The target is a bacterial endoU nuclease from Bacillota.

Target sequence: MKSISDLKNTDKFRSGALEHILEGELNARSKAVGFHYEGMPTAKGNIIPGTESVPNKFGVYTAKVEVNGVPKTANGGISSFYPKTWNAQDMVDEINQAYNNRAFKSGNEFYGYASTGLKIKMYIDSNTNKIISAFPDY

Starting binder: MRELIRQRAATDDPEKEYALEESFASAVAAKMREARRLKREGSPGALARYRRIKRETARNIREFFEPPEIREAFLRRLRAV

Modelled complex:
């Protein structure tokens, strides 16, 4: 898979959400956000060497990250990552599964489960019901 | 919009800030669509609601966004409605 435009079944994702998850971005205050998948050729995020965890039983791992050279400050600088065995289309399909079984947590936060049992935390826009961001719980 | 302002004030987490900012921008866009609809309707009641929506949305924009550049960008778009 060479670009985000090649992905299928993306109608539940708002504009920019897949870029946020797959590539990372700088927000309006120039802080690093997103980046939860390794393997996109267009990634703006990088794992900081030596910080990667051992994957859990679902294949989820964590690492300290930077985006366009800016270290992430949220959650101690750590992103959770979807399993290395998933391609980007697998990730989209499993987030769609979690969206379909989602439960409300608070505000615009939801969670749901991939077909494998992996818990996915999601922020969903209440005006459009579209996914703003989705990342693995660990 | 008021709940989003409250939640934004309660967090320093950039990921939560990002998600709240996206939700707020979506809410502003929805208010602008409603304001345009009311302006086109044009009855005295619709115009009163149009003016109210623009005032309230402008206040909420000022309360939500800290960076003056971002705040002014949204206010400029709202003024054009």
């Amino acid at each position: 898979m060479k670009s985000i435009s090649d992905l299928k079944n993306t109608d539940k994702f708002r504009s920019g959400a897949l870029e946020h998850i797959l590539e990372g971005e700088l927000n309006a205050r120039s802080k690093a956000v997103g980046f939860h998948y390794e393997g996109m050729p267009t990634a703006k995020g990088n794992i900081i060497p030596g910080t990667e965890s051992v994957p859990n039983k679902f294949g989820v791992y964590t690492a300290k990250v930077e985006v366009n050279g800016v270290p992430k400050t949220a959650n101690g600088g750590i992103s959770s990552f979807y399993p290395k065995t998933w391609n980007a289309q697998d990730m989209v399909d499993e987030i769609n599964q979690a969206y379909n079984n989602r439960a409300f947590k608070s505000g615009n936060e939801f969670y749901g489960y991939a077909s494998t049992g992996l818990k996915i935390k999601m922020y969903i826009d209440s005006n459009t019901n579209k996914i703003i961001s989705a990342f693995p719980d660990y | 919009m008021r709940e989003l302002i409250r939640q934004r004030a309660a967090t320093d987490d950039p990921e939560k800030e990002y998600a709240l900012e996206e939700s707020f921008a979506s809410a502003v866009a929805a208010k602008m669509r409603e304001a345009r609809r009311l302006k086109r309707e044009g009855s005295p009641g619709a115009l009163a609601r149009y003016r109210r929506i623009k005032r309230e949305t402008a206040r909420n924009i000022r309360e939500f966004f800290e960076p003056p550049e971002i705040r002014e960008a949204f206010l400029r778009r709202l003024r054009a409605v």

All structures here are computed, and every effect on binding is a prediction drawn from those modelled complexes, not a measurement.

## Candidate 1: Pro14 and Glu15

Predicted binding after Pro14→Ile and Glu15→Ile is worse than the parent's. In the binder's second helix, Pro14 rests against the target's Lys31 and Ala74, while Glu15 touches target Val33, hydrogen-bonds to His20 and the Gly34 backbone, and forms a salt bridge with Lys72. Isoleucine cannot make those polar links, though either edit could be responsible. The variant has no reliable docked position.

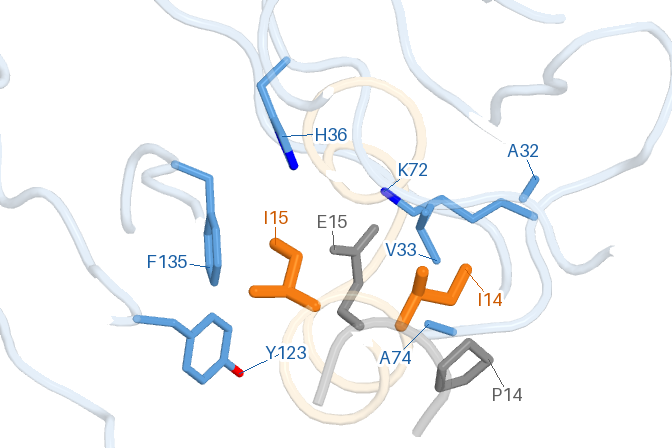
Pro14→Ile and Glu15→Ile laid onto the parent's pose near target Val33, Lys72 and Ala74, with old side chains gray, new ones orange and target residues blue. Only one of the repeated predictions is pictured each time, with dashes for its possible hydrogen bonds; a bond that most other predictions lack is treated as absent in the text.

## Candidate 2: Pro14

Modelling suggests that with Pro14→Met alone, the binder loses affinity. Methionine is long and flexible, and may fit less neatly against target Lys31 and Ala74 than proline's compact ring. Its own contacts are uncertain.

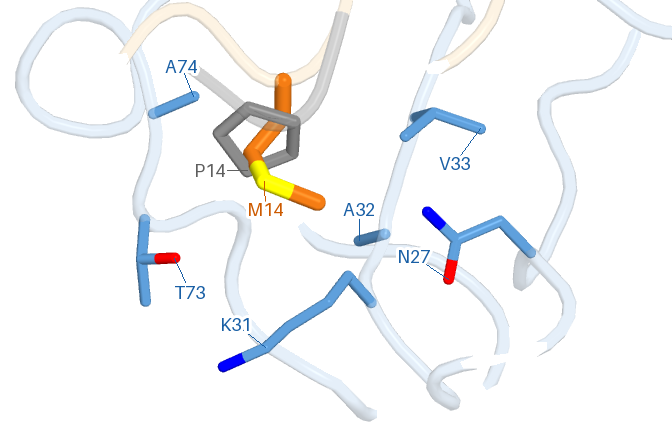
Pro14→Met near target Lys31, Val33 and Ala74.

## Candidate 3: Pro14

Introduce Pro14→Asn and you get a decline in predicted binding, again without a trustworthy pose. A small polar residue fails to improve on proline just as a greasy one does, which suggests that the ring's shape or rigidity matters at the start of this helix.

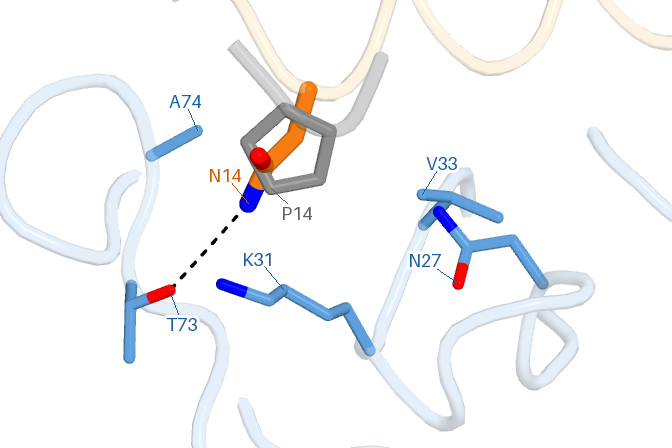
Pro14→Asn near target Asn27, Lys31 and Ala74.

## Candidate 4: Pro14 and Ala19

Grafting Pro14→Trp and Ala19→Val onto the parent loosens its modelled grip. Binder Ala19 lies against target Tyr123 and hydrogen-bonds through its backbone to Asn108. Both edits add bulk at close contacts, so crowding is plausible, but the docking is too uncertain to show it.

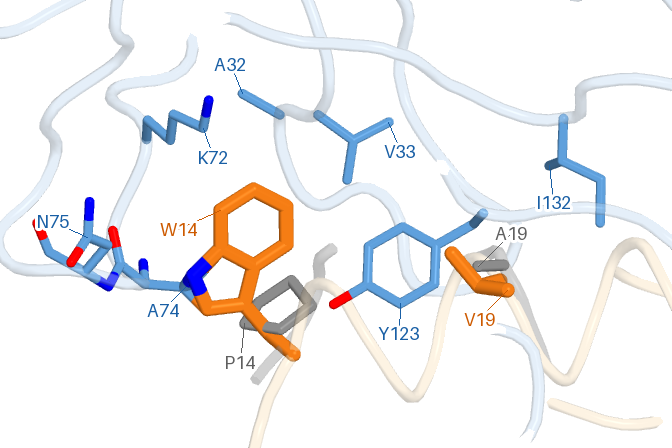
Pro14→Trp and Ala19→Val with target Val33, Ala74, Tyr123 and Ile132.

## Candidate 5: Glu66

Next to the parent, the Glu66→Gln variant is predicted to bind worse. Glu66, in a binder loop, forms a salt bridge with target Arg29. Glutamine keeps the shape but drops the charge, which may explain why the complex does not settle.

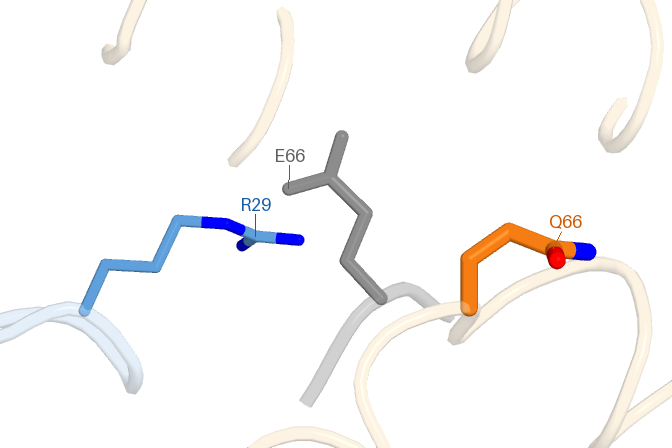
Glu66→Gln beside target Arg29.

## Candidate 6: Glu15 and Glu22

Computed binding after Glu15→Pro and Glu22→His falls below the parent's, and the pose is unresolved. Proline cannot reproduce Glu15's links to target His20, Gly34 and Lys72. Farther along the helix, binder Glu22 touches target Ile132 and pairs with Arg14, a salt bridge histidine cannot make. The two effects cannot be separated.

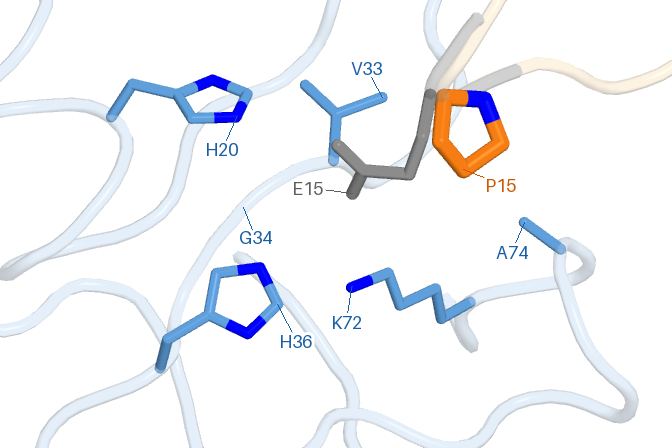
Glu15→Pro laid onto the parent's pose near target His20, Gly34 and Lys72.

## Candidate 7: Arg8

With Arg8→Lys, modelling suggests that the binder loses affinity. Arg8, in the binder's first helix, sits close to the like charge of target Arg29. Lysine would preserve that repulsion, but with no dependable pose, the contacts do not explain why it does worse.

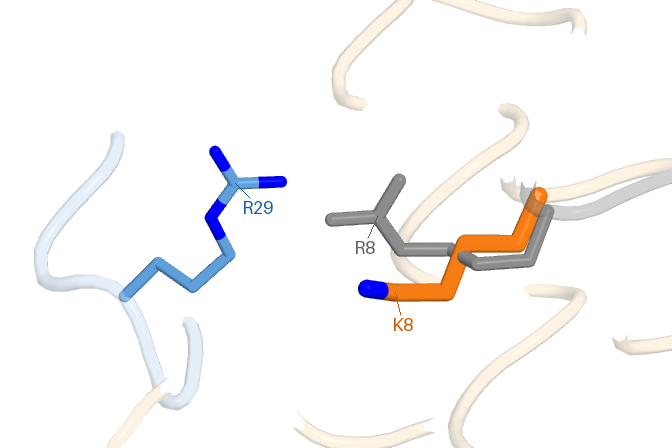
Arg8→Lys beside target Arg29.

## Candidate 8: Arg8 and Ile70

Introduce Arg8→Tyr and Ile70→Val, and predicted binding improves. Tyr8 lies against target Arg29 and hydrogen-bonds to it through the binder's backbone, so a neutral ring replaces a repelling charge. Val70, in the fourth helix, gives up isoleucine's contact with target Ala28.

The binder also gains backbone hydrogen bonds from Thr11, Asp12 and Pro14 to target Arg29, Lys31 and Asn27, respectively. It loses Glu15's packing against target Lys72, Ala19's bond to Asn108 and Glu66's salt bridge to Arg29. Tyrosine is a tempting explanation, but neither edit is tested alone. Both carry forward into the new parent.

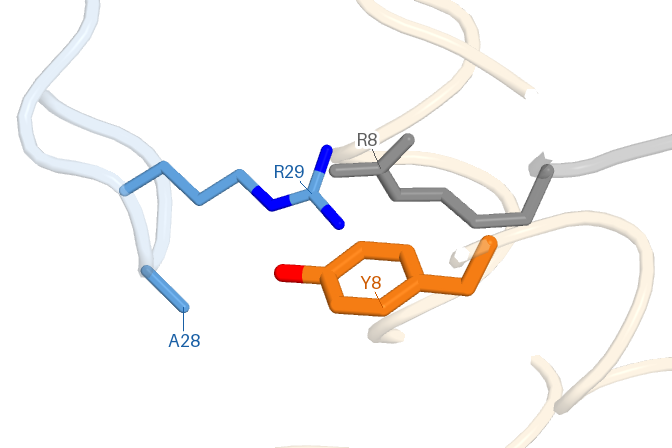
Arg8→Tyr beside target Ala28 and Arg29.

## Candidate 9: Tyr18

Grafting Tyr18→Lys onto the new parent greatly loosens its predicted grip. Binder Tyr18 nestles among target His20, Glu25, Val33 and Ile132, and hydrogen-bonds to Glu25. Lysine might pair with that glutamate, but it lacks the broad ring that probably fills this site. No convincing complex emerges.

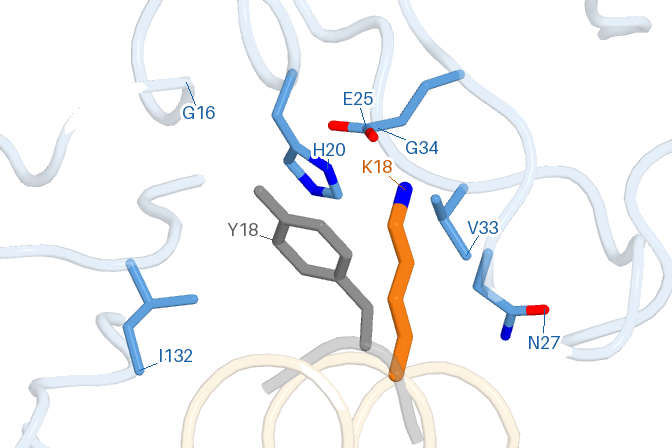
Tyr18→Lys laid onto the parent's pose among target His20, Glu25, Val33 and Ile132.

## Candidate 10: Glu15 and Glu21

Next to the parent, the variant with Glu15→Arg and Glu21→Arg is expected to bind far worse. Binder Glu15 pairs with target Lys72, while Glu21 touches target Ala28 and hydrogen-bonds to its backbone. Reversing both charges beside lysines and arginines probably brings repulsion, though the uncertain pose cannot confirm it.

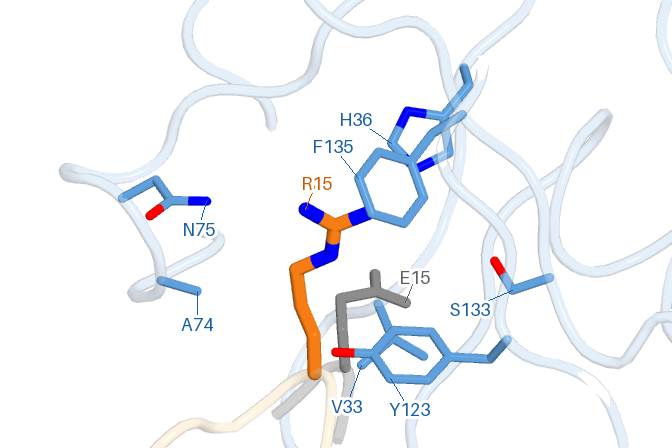
Glu15→Arg laid onto the parent's pose near target Val33, His36 and Tyr123.

## Candidate 11: Thr11 and Asp13

Predicted binding after Thr11→Asp and Asp13→Met is far worse than the parent's, with no clear docking. Both sit in the loop before the binder's second helix, where Thr11's backbone bonds to target Arg29 and Asp13 only grazes Ala74. These contacts do not explain so large a drop; a change in loop shape is one possibility.

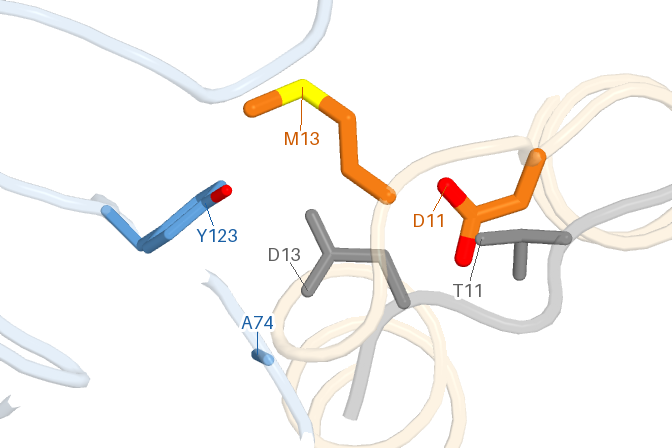
Thr11→Asp and Asp13→Met laid onto the parent's pose, with target Ala74 and Tyr123.

## Candidate 12: Glu17

Modelling suggests that Glu17→Asp costs the binder much of its affinity and any well-defined pose. In the second helix, Glu17 hydrogen-bonds to target Asn27 and lies along Arg29 and Lys31, forming salt bridges with both. Aspartate keeps the charge but is one carbon shorter, so reach appears to matter.

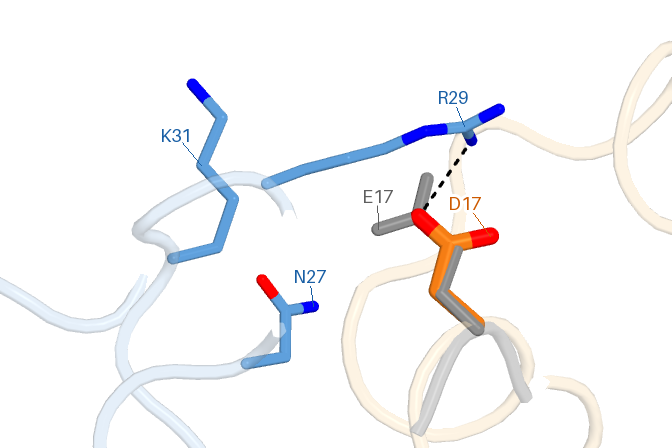
Glu17→Asp near target Asn27, Arg29 and Lys31.

## Candidate 13: Asp13 and Glu15

Introduce Asp13→Tyr and Glu15→Lys, and you get a steep decline in computed binding. Tyrosine adds bulk to the binder loop, and lysine puts a positive charge where glutamate pairs with target Lys72. Either could be what unsettles the docking.

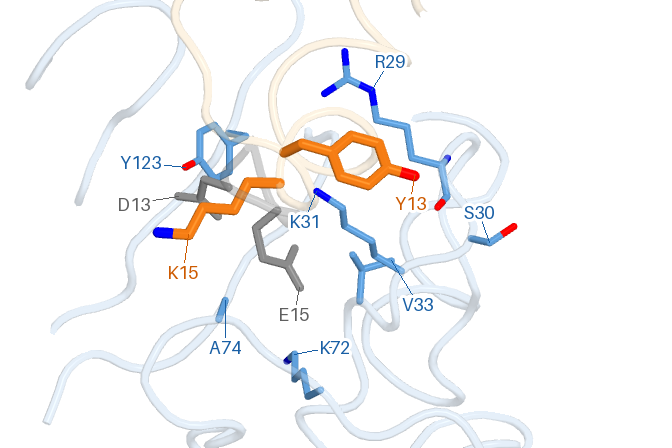
Asp13→Tyr and Glu15→Lys laid onto the parent's pose near target Lys31, Lys72 and Ala74.

## Candidate 14: Glu21

Grafting Glu21→Tyr onto the parent sharply weakens its modelled hold, leaving its placement in doubt. The large ring may be unable to reproduce glutamate's hydrogen bond to the backbone of target Ala28, and it removes a negative charge near Arg29.

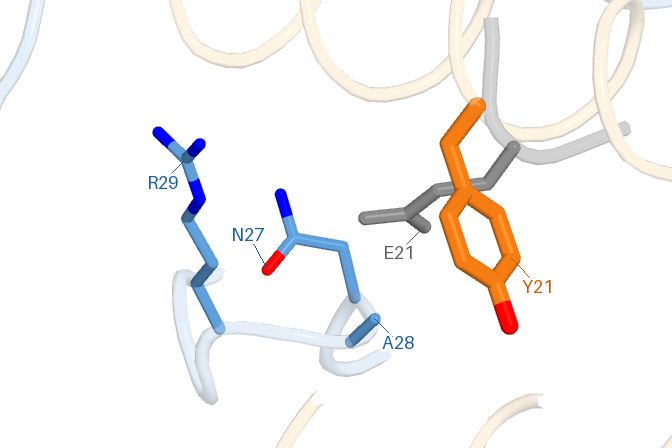
Glu21→Tyr near target Asn27, Ala28 and Arg29.

## Candidate 15: Glu22

Next to the parent, the Glu22→Gln variant is predicted to bind better. Glutamine keeps the packing against target Arg14 and Ile132, and the bond from its own backbone to Arg14. The salt bridge gives way to a side-chain hydrogen bond, and binder Ser26 also gains a bond to target Arg14. Shape and hydrogen bonding seem to count for more than charge here. Gln22 joins the parent.

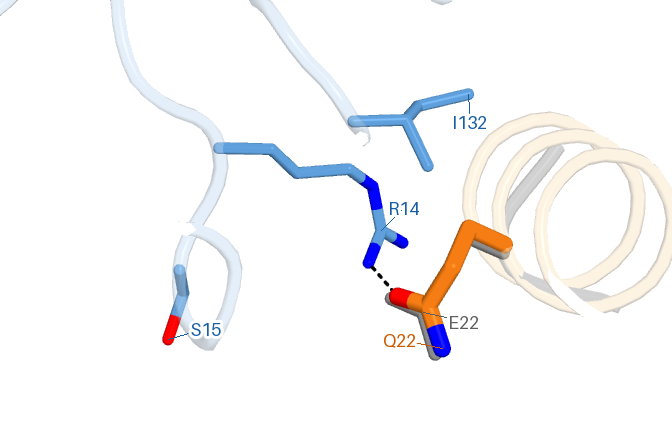
Glu22→Gln near target Arg14, Ser15 and Ile132.

## Candidate 16: Ile5

Computed binding after Ile5→Ala is better than the parent's. Neither residue makes lasting contact with the target from this spot in the first helix, so the effect is presumably indirect.

Binder Glu15 gains a hydrogen bond to target Ser133, Glu21 settles against Asn27, and Phe65 meets Ala28. Meanwhile Glu15 loses its contact with target Val33 and its salt bridge to Lys72, and Ser26 loses its bond to Arg14. Ala5 is carried forward.

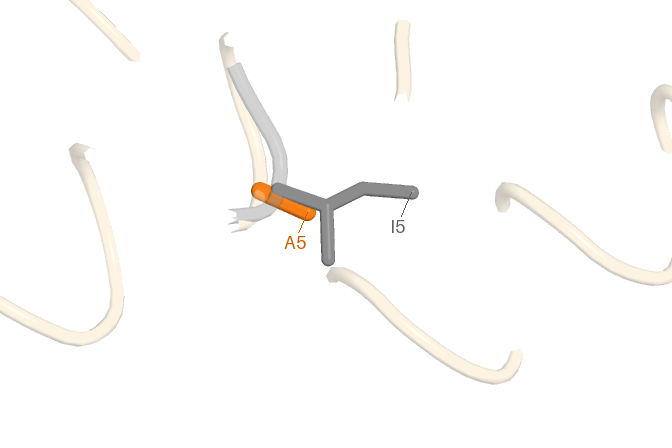
Ile5→Ala, with no target residue close enough to be drawn.

## Candidate 17: Glu21

Modelling suggests that with Glu21→Gln, the binder loses a great deal of affinity and no longer docks reliably. Glu21 lies against target Asn27 and Ala28 and bonds to the Ala28 backbone. Since similarly sized glutamine suffers as tyrosine does, the negative carboxylate itself seems to matter.

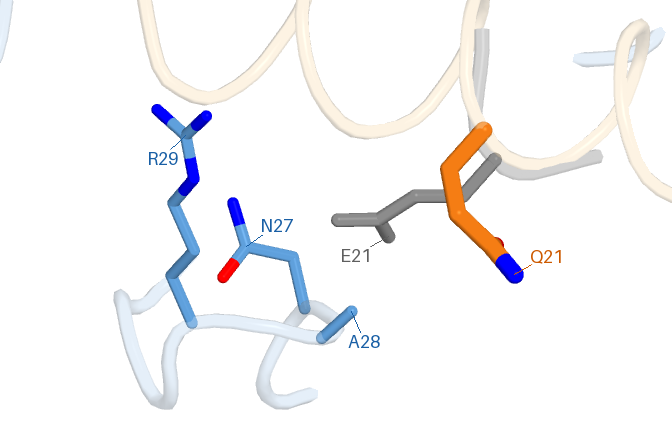
Glu21→Gln near target Asn27, Ala28 and Arg29.

## What this target wants

The best design is candidate 16, carrying Ile5→Ala, Arg8→Tyr, Glu22→Gln and Ile70→Val. It is predicted to bind far better than the starting binder, with a confidently modelled interface.

Final binder: MRELARQYAATDDPEKEYALEQSFASAVAAKMREARRLKREGSPGALARYRRIKRETARNIREFFEPPEVREAFLRRLRAV

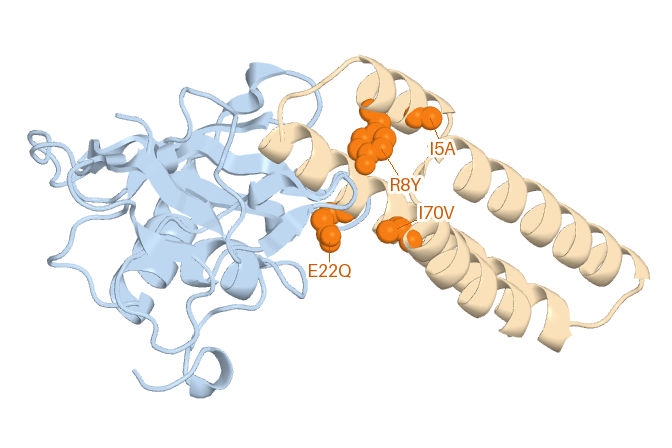
The final complex, with the target pale blue, the binder pale orange and side chains that differ from the start as orange spheres.

The predictions favor an interface carried by the binder's second helix. Tyr18 supplies a ring for the site formed by target His20, Glu25, Asn27, Val33 and Ile132. Compact Pro14 rests on target Lys31 and Ala74, and Ala19 on Tyr123 and Ile132. Glu15 offers hydrogen bonds to target His20, Gly34 and Ser133, and every candidate replacing it fares worse, though always alongside another edit.

Around the target's Asn27 to Lys31 stretch, the models favor full-length glutamates at binder positions 17 and 21, and glutamate at 66, whose salt bridge to Arg29 is present again in the final design. Binder Tyr8, Thr11 and Asp12 hold this stretch through backbone hydrogen bonds. Beside target Arg14, neutral Gln22 is preferred to glutamate, while binder Ser23 and Ser26 bond to target Asn108 and Asp125. Away from the interface, alanine is favored over isoleucine at binder position 5.

The predictions argue against replacing binder Pro14, trading Tyr18's ring for lysine, shortening Glu17, neutralizing Glu21 or Glu66, and placing positive charges opposite the target's Arg29 and Lys72.